Mutational analysis of an antibody Fv directed against a Chloroflexota acylphosphatase

Target acylphosphatase (residues unprefixed): MNNNSLLPENKQIHLFIDGRVQEVGFRYFVYDFAQQNGLSGWVRNRSNGQVEVLAEGSTEALTNLLNLVKQGPSSSVVTEIKFEWSDAERRYSQFSMLVTE

Starting Fv (heavy chain H:, light chain L:, each numbered sequentially): VH: QVQLEQSGAEVKKPGSSVKVSCKASGPTFSYTLISWVRQAPGQGLEWMGRIDTELGFPNYAQKFQGRVTFTADKSTATSYMELRSLKSEDTAVYYCARVEFQKDGLSLKVWGLGTTVTVSS VL: DIVMTQSPLSLPVIPGEPASISCRSSQSLVLDDGITFLDWYLQKPGQSPQLLIYLVSNRDSGVPDRFSGSGSGTDFTLTISRVEAEDVGVYYCLQLLQSPSFTFGGGTKLEIK

Predicted starting complex, target first:
Amino acid sequence: MNNNSLLPENKQIHLFIDGRVQEVGFRYFVYDFAQQNGLSGWVRNRSNGQVEVLAEGSTEALTNLLNLVKQGPSSSVVTEIKFEWSDAERRYSQFSMLVTE
Amino acid sequence: QVQLEQSGAEVKKPGSSVKVSCKASGPTFSYTLISWVRQAPGQGLEWMGRIDTELGFPNYAQKFQGRVTFTADKSTATSYMELRSLKSEDTAVYYCARVEFQKDGLSLKVWGLGTTVTVSS
Amino acid sequence: DIVMTQSPLSLPVIPGEPASISCRSSQSLVLDDGITFLDWYLQKPGQSPQLLIYLVSNRDSGVPDRFSGSGSGTDFTLTISRVEAEDVGVYYCLQLLQSPSFTFGGGTKLEIK
Repeated sequence: MNNNSLLPENKQIHLFIDGRVQEVGFRYFVYDFAQQNGLSGWVRNRSNGQVEVLAEGSTEALTNLLNLVKQGPSSSVVTEIKFEWSDAERRYSQFSMLVTE
Repeated sequence: QVQLEQSGAEVKKPGSSVKVSCKASGPTFSYTLISWVRQAPGQGLEWMGRIDTELGFPNYAQKFQGRVTFTADKSTATSYMELRSLKSEDTAVYYCARVEFQKDGLSLKVWGLGTTVTVSS
Repeated sequence: DIVMTQSPLSLPVIPGEPASISCRSSQSLVLDDGITFLDWYLQKPGQSPQLLIYLVSNRDSGVPDRFSGSGSGTDFTLTISRVEAEDVGVYYCLQLLQSPSFTFGGGTKLEIK
């Protein structure tokens, strides 16, 4: 078997971000990164004050996203991030900003 | 407050390159997106692209793909724009601007004073 | 790329009179949640650009209330209710929807008659 099949696999990360993270441009901050790095999925505000992200792409791009959101945009204060890795669902063709849930 | 300090004016010959610096100053410099915008004499503003100074990931407007390189050194809070294969039409003032995220958007809120680059034979 | 078209190109005004500047985009600047990504910038003579209005209608800190922004979808307006001499300069709209390919309008030069 030729080893040309060793391509990066898509993974999923599911993030819940706590802190002063709403009304500080956080959703667009994530959206913008995702557009630049070929990620698919979505970001939304939660009614409990969190920002929630579900992103799919290479492990490298997703790890960079995780590290980026630990800092957040300049007006934010990130106090906690909960996250879970999984296999990609491969259901998302783009990255979207969703309404608050 | 954050301010952006740009390198001095440059006079260049066609075919050469120029490297303009943009140093952020202020109490803290953490994650930052730096955009580059130019303005030819008597012309409007032209967006060139931007760089993520934490991860060093640049993005370029299509017009400049292959001719421009953005770099950043977060230890010195300095971003750089290098434009290669200069032509007379690259004569312009080159601005850096810091992206600020607010509400659910972003804006170019803090601007450098500009660097004049003159390309003449 | 999203094309941003401003009108008029030049706008001579008598101090104390209102002024209105139009910006049109080649496609909607609205995302699914209704947020519209359009800014206005002013470049006074000999100066760097400065932010005036963000997200269509929000004045940046320190911007006088005689400046207002409005519009939706593809049509946007910057209004100056009573022009002052210090308002002279070139006004630019900027779309910030299509990351990373942001585009400015061509500019509108406001000048005193």

All structures and effects on binding described here came from computational prediction, not from laboratory measurement.

1. L:L97S, in CDR-L3, was predicted to strengthen the interface. L:Leu97 had only grazed the helical residues Tyr28 and Tyr31, whereas the serine formed a backbone hydrogen bond to Tyr31. Removing a poorly used hydrophobic side chain may have let the loop settle against the helix. Elsewhere, L:Asp32 gained a hydrogen bond to Gln94 and H:Glu100 lost one to Ser74. This variant became the current lead.

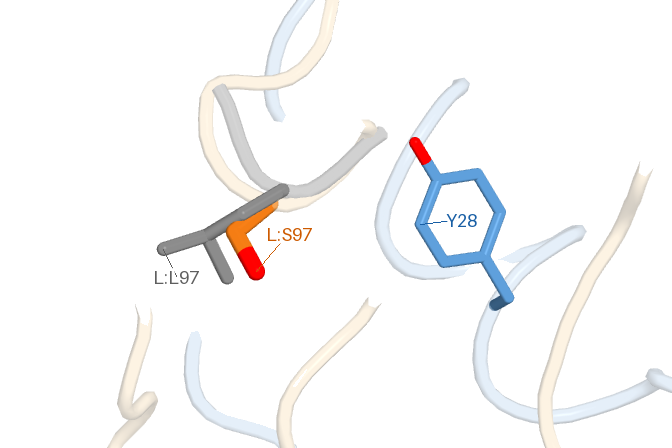
The L:L97S site beside Tyr28, with the old side chain in gray, the new one in orange and target residues in blue. Dashes in these pictures mark polar contacts in a single prediction; the text counts only contacts that most of the models share.

2. Relative to the current lead, the combination of H:L33V, L:D33P, L:L96M and L:S97H lowered predicted affinity and was discarded. In CDR-L1, L:Pro33 still lay against Met97, Leu98 and Val99 but could not replace the aspartate's salt bridge with Arg27. L:His97 lost the backbone hydrogen bond to Tyr31, and H:Val33 lost a marginal contact with Asp32, while L:Met96 preserved the backbone bond to Tyr28. The missing polar interactions were plausible causes, although no mutation was tested alone.

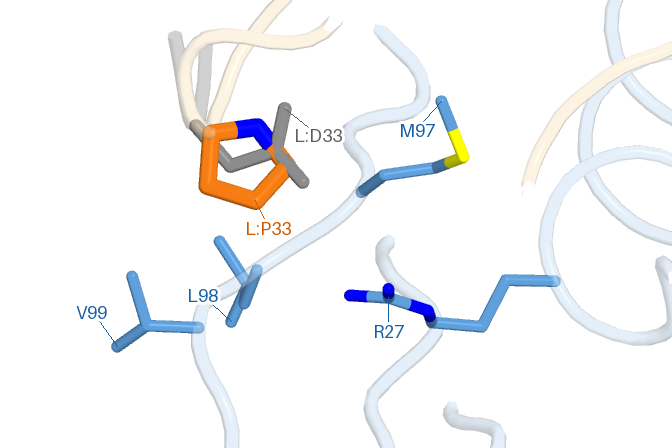
The L:D33P site with Arg27, Met97, Leu98 and Val99.

3. For H:F101Y, in CDR-H3, predicted affinity was classed as improved. The tyrosine retained the phenylalanine's packing against Gly25, Phe29 and Pro73 and added a backbone hydrogen bond to Ser75. The site appeared to suit an aromatic ring with a polar tip, as expected where a hydrophobic patch borders a serine-containing loop. The mutation was carried forward.

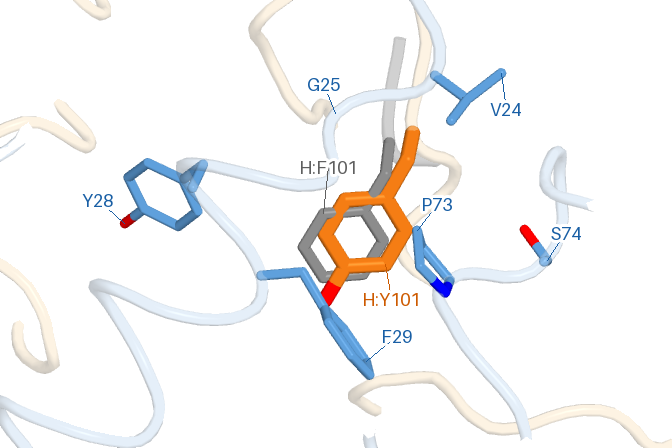
The H:F101Y site with Val24, Gly25, Tyr28, Phe29, Pro73 and Ser74.

4. The model indicated that H:L33S, H:F57L, H:N59Y and H:Q102K together weakened the interface. In CDR-H2, H:Phe57 had rested against Asn37, but the leucine only brushed Gln36 and Asn37. H:Ser33 and H:Tyr59 lost their predecessors' faint contacts with Asp32 and Gln36, respectively, and H:Lys102 remained peripheral near Glu23. The set seemed to loosen contacts without supplying firm replacements, though individual effects could not be separated. It was not retained.

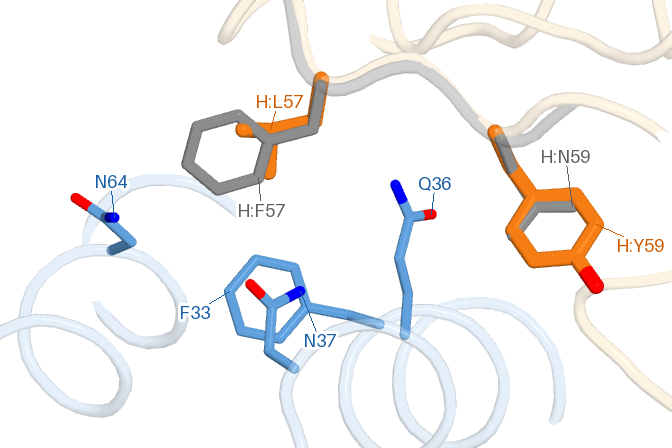
The H:F57L and H:N59Y sites with Phe33, Gln36, Asn37 and Asn64.

5. Against the current lead, L:D32R in CDR-L1 sharply lowered predicted affinity and was rejected. L:Asp32 had sat against the strand residue Ser96 and hydrogen-bonded to it. The arginine made only glancing contact with Gln94, Ser96 and Met97, and neighbouring L:Asp33 lost its packing with Val99. A long, positively charged side chain was probably unable to reproduce the close approach of a short hydrogen-bond acceptor.

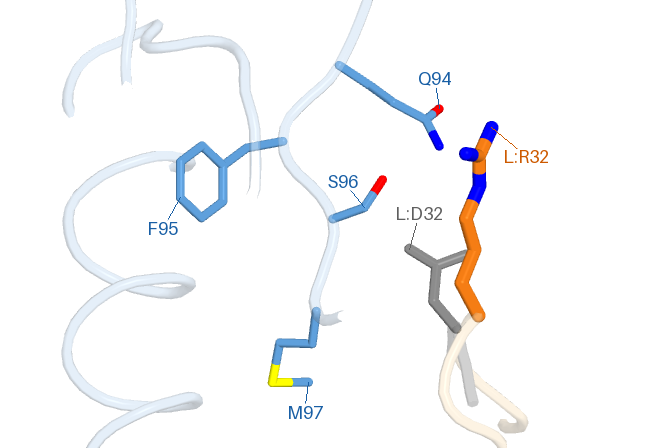
The L:D32R site with Gln94, Phe95, Ser96 and Met97.

6. L:F37L, also in CDR-L1, left predicted affinity compromised and was not kept. L:Phe37 had spanned Tyr28 on the helix and Met97 on the strand, but the leucine reached only Tyr28. L:Leu31 picked up contacts with both residues, and L:Ile35 with Met97. These apparently did not substitute for a flat ring bridging the two surfaces.

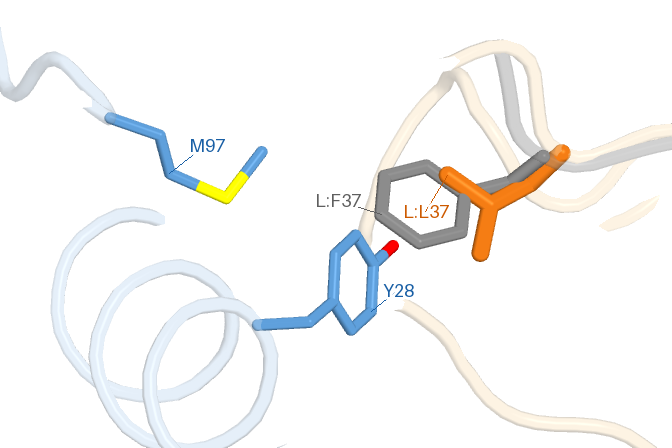
The L:F37L site with Tyr28 and Met97.

7. According to the model, H:Y101L greatly weakened the interface. The leucine kept contact with Phe29 but lost Gly25, Pro73 and the backbone hydrogen bond to Ser75. Nearby, H:Ser30 no longer lay against Ser74. Since both phenylalanine and tyrosine had covered the wider patch, the breadth of an aromatic ring seemed to matter more than hydrophobicity alone. H:Tyr101 was retained.

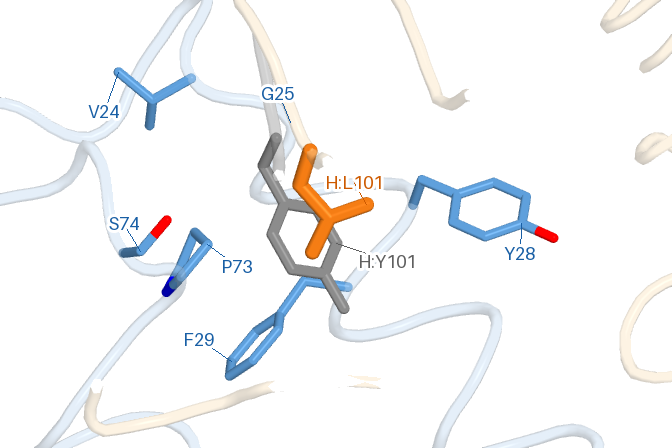
The H:Y101L site with Val24, Gly25, Tyr28, Phe29, Pro73 and Ser74.

8. With the current lead as the baseline, H:F57Q raised predicted affinity. Where the CDR-H2 phenylalanine had simply leaned against Asn37, the glutamine formed a hydrogen bond with it. L:Ser99 also gained a backbone hydrogen bond to Gln35. This amide-rich end of the helix probably favored a polar partner, which the leucine in variant 4 could not have provided. The variant became the current lead.

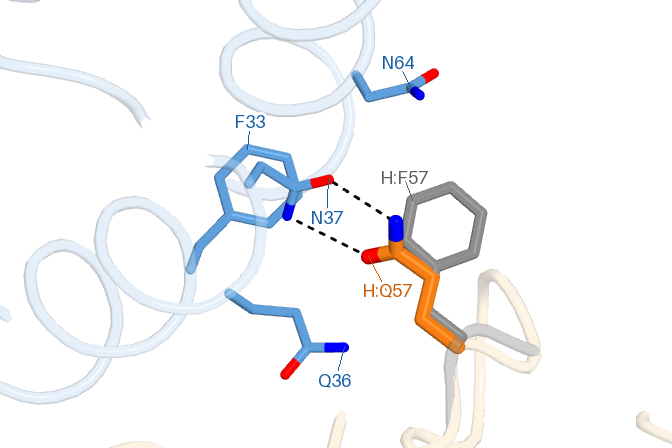
The H:F57Q site with Phe33, Gln36, Asn37 and Asn64.

9. The combination of H:D52M, H:D104E, L:F37Y and L:S99P fell in the improved class for predicted affinity. H:Glu104 preserved the salt bridge with Arg27, L:Tyr37 still spanned Tyr28 and Met97, and H:Met52 lightly touched Leu68, where the aspartate had made no consistent target contact. In CDR-L3, L:Pro99 gave up the serine's hydrogen bonds to Asp32 and Gln35 and nestled against Tyr28, Tyr31 and Asp32. Elsewhere, H:Leu55 gained packing with Phe33 and H:Tyr31 with Gln71, while L:Ser97 lost its bond to Tyr31. Better nonpolar fit may have outweighed the lost hydrogen bonds, but no single mutation could be credited. All four were carried forward.

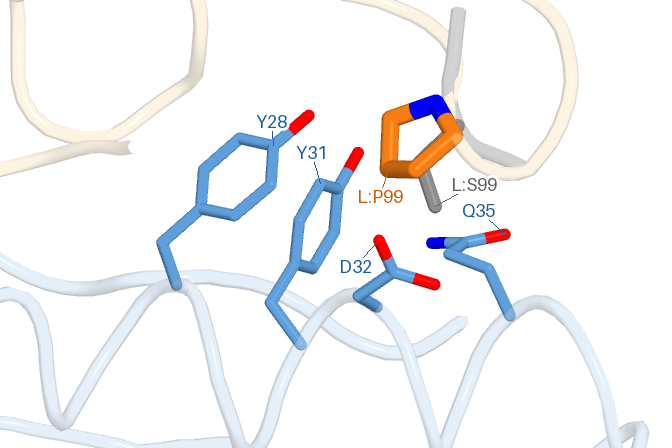
The L:S99P site with Tyr28, Tyr31, Asp32 and Gln35.

10. In the model, H:T28N left the strength of the interface essentially intact. The CDR-H1 threonine had made no consistent contact with the target, whereas the asparagine reached the loop residue Ser74. This contact at the rim, without a hydrogen bond, presumably contributed little. The current lead was unchanged.

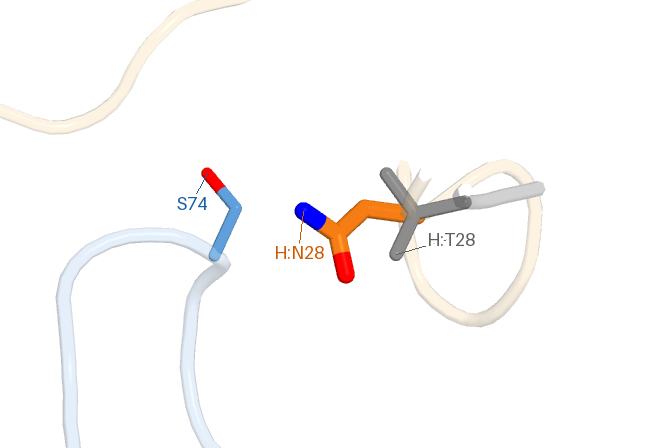
The H:T28N site with Ser74.

11. Compared with the current lead, L:D32N kept predicted affinity near baseline and was not adopted. The asparagine maintained the hydrogen bond to Ser96, though it lost the one to Gln94. Taken with variant 5, this suggested that the position needed a compact polar group able to engage Ser96, and that negative charge was dispensable.

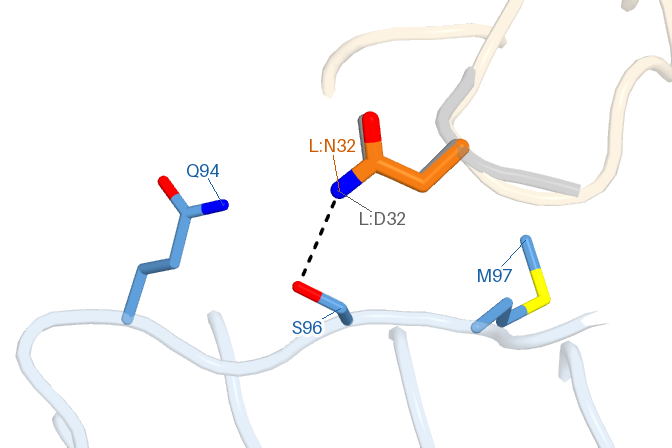
The L:D32N site with Gln94, Ser96 and Met97.

12. Predicted affinity for L:Y37S was classed as compromised. The serine, probably too short to reach Tyr28 or Met97, lost both of the tyrosine's contacts. H:Tyr101 and L:Leu31 gained packing with Tyr28, but the hydrogen bonds from H:Arg50 to Gln36 and from L:Asp32 to Ser96 disappeared. A hydroxyl without the ring appeared insufficient, and the mutation was discarded.

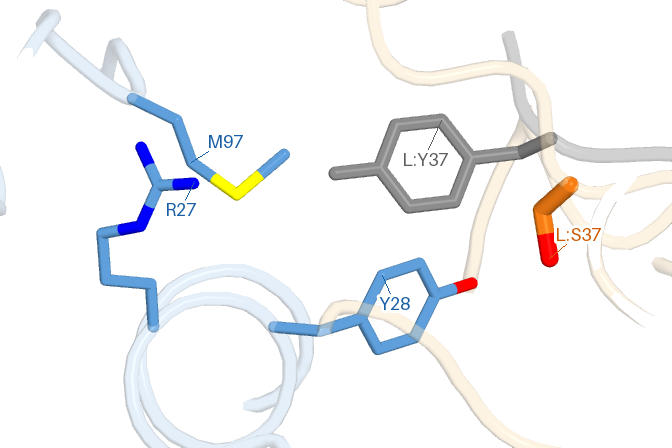
The L:Y37S site with Arg27, Tyr28 and Met97.

13. L:Y37K was predicted to weaken the interface severely and was rejected. The lysine still lay along Tyr28 but lost Met97, and L:Leu31 traded its contact with Tyr31 for one with Met97. Contacts alone did not explain why lysine fared worse than serine, which had kept neither partner. Placing a positive charge in a largely nonpolar site near Arg27 may have added a penalty.

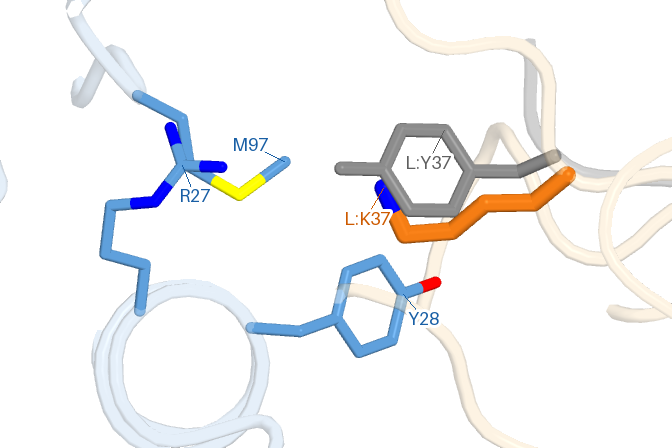
The L:Y37K site with Arg27, Tyr28 and Met97.

14. With the current lead as the reference, L:P100L in CDR-L3 held predicted affinity at about the same level. The leucine kept the proline's contact with Gln36 and extended to Gln35, while H:Tyr101 gained packing with Tyr28. Additional nonpolar surface against these polar helix residues probably offered little benefit. The proline was retained.

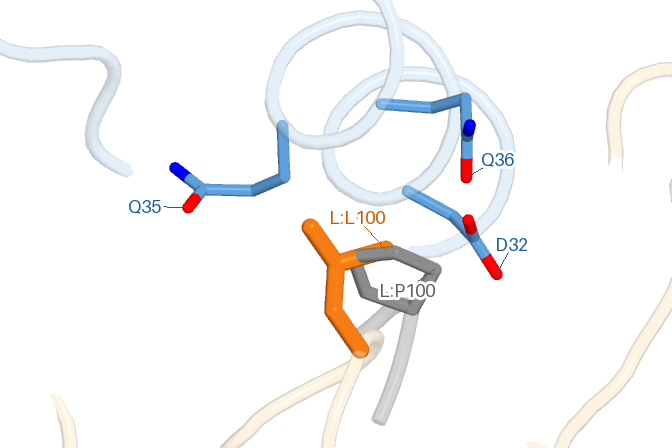
The L:P100L site with Asp32, Gln35 and Gln36.

15. For H:Q102I, predicted affinity was effectively unaltered. The CDR-H3 glutamine had only skimmed Glu23, Val24 and Gly25, and the isoleucine made no consistent target contact. This side chain therefore seemed to contribute little, despite lying between the closely engaged H:Tyr101 and H:Lys103. The mutation was not adopted.

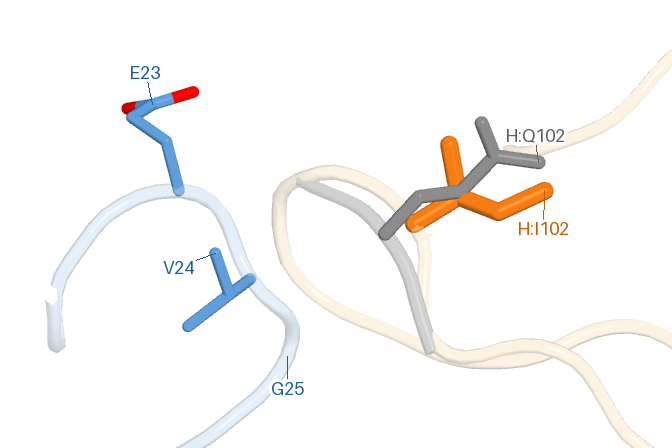
The H:Q102I site with Glu23, Val24 and Gly25.

The best design overall was variant 9, which carried H:D52M, H:F57Q, H:F101Y, H:D104E, L:F37Y, L:L97S and L:S99P. It was predicted to bind far better than the starting Fv, and its interface was modelled with confidence.

Final Fv: VH: QVQLEQSGAEVKKPGSSVKVSCKASGPTFSYTLISWVRQAPGQGLEWMGRIMTELGQPNYAQKFQGRVTFTADKSTATSYMELRSLKSEDTAVYYCARVEYQKEGLSLKVWGLGTTVTVSS VL: DIVMTQSPLSLPVIPGEPASISCRSSQSLVLDDGITYLDWYLQKPGQSPQLLIYLVSNRDSGVPDRFSGSGSGTDFTLTISRVEAEDVGVYYCLQLSQPPSFTFGGGTKLEIK

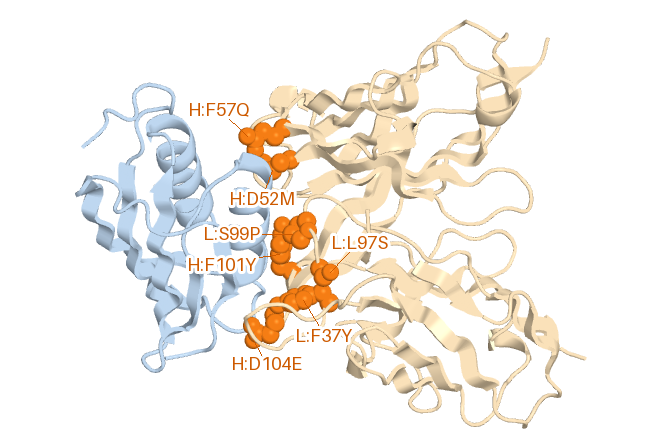
The whole final complex, with the target in pale blue, the binder in pale orange and side chains that differ from the start as orange spheres.

Taken together, the predictions favored aromatic rings at two sites: H:101, preferably tyrosine, over Gly25, Phe29 and Pro73, and L:37 across Tyr28 and Met97. They also favored a compact polar residue at L:32 for Ser96, glutamine at H:57 for Asn37, and serine over leucine at L:97. Proline at L:99 fitted against Tyr28 and Tyr31, although it was tested only in combination.

The final model also paired Arg27 with the acidic H:Glu104 and L:Asp33, and Asp32 with the basic H:Arg50. Backbone hydrogen bonds linked H:Lys103 to Glu23 and Gly25, L:Leu96 to Tyr28, and L:Asp33 to Met97. H:Tyr31 covered Leu68 and Gln71, H:Leu55 met Phe33, and H:Leu106 lay against Tyr28. None of these positions was varied alone, so their importance was inferred mainly from the structure.

The predictions disfavored replacing either aromatic ring with leucine, shortening L:37 to serine and, especially, placing lysine at L:37 or arginine at L:32. The substitutions tried at H:28, H:102 and L:100 made little predicted difference, suggesting that this target rewarded shape and chemical fit at the main sites more than added contact at the edges.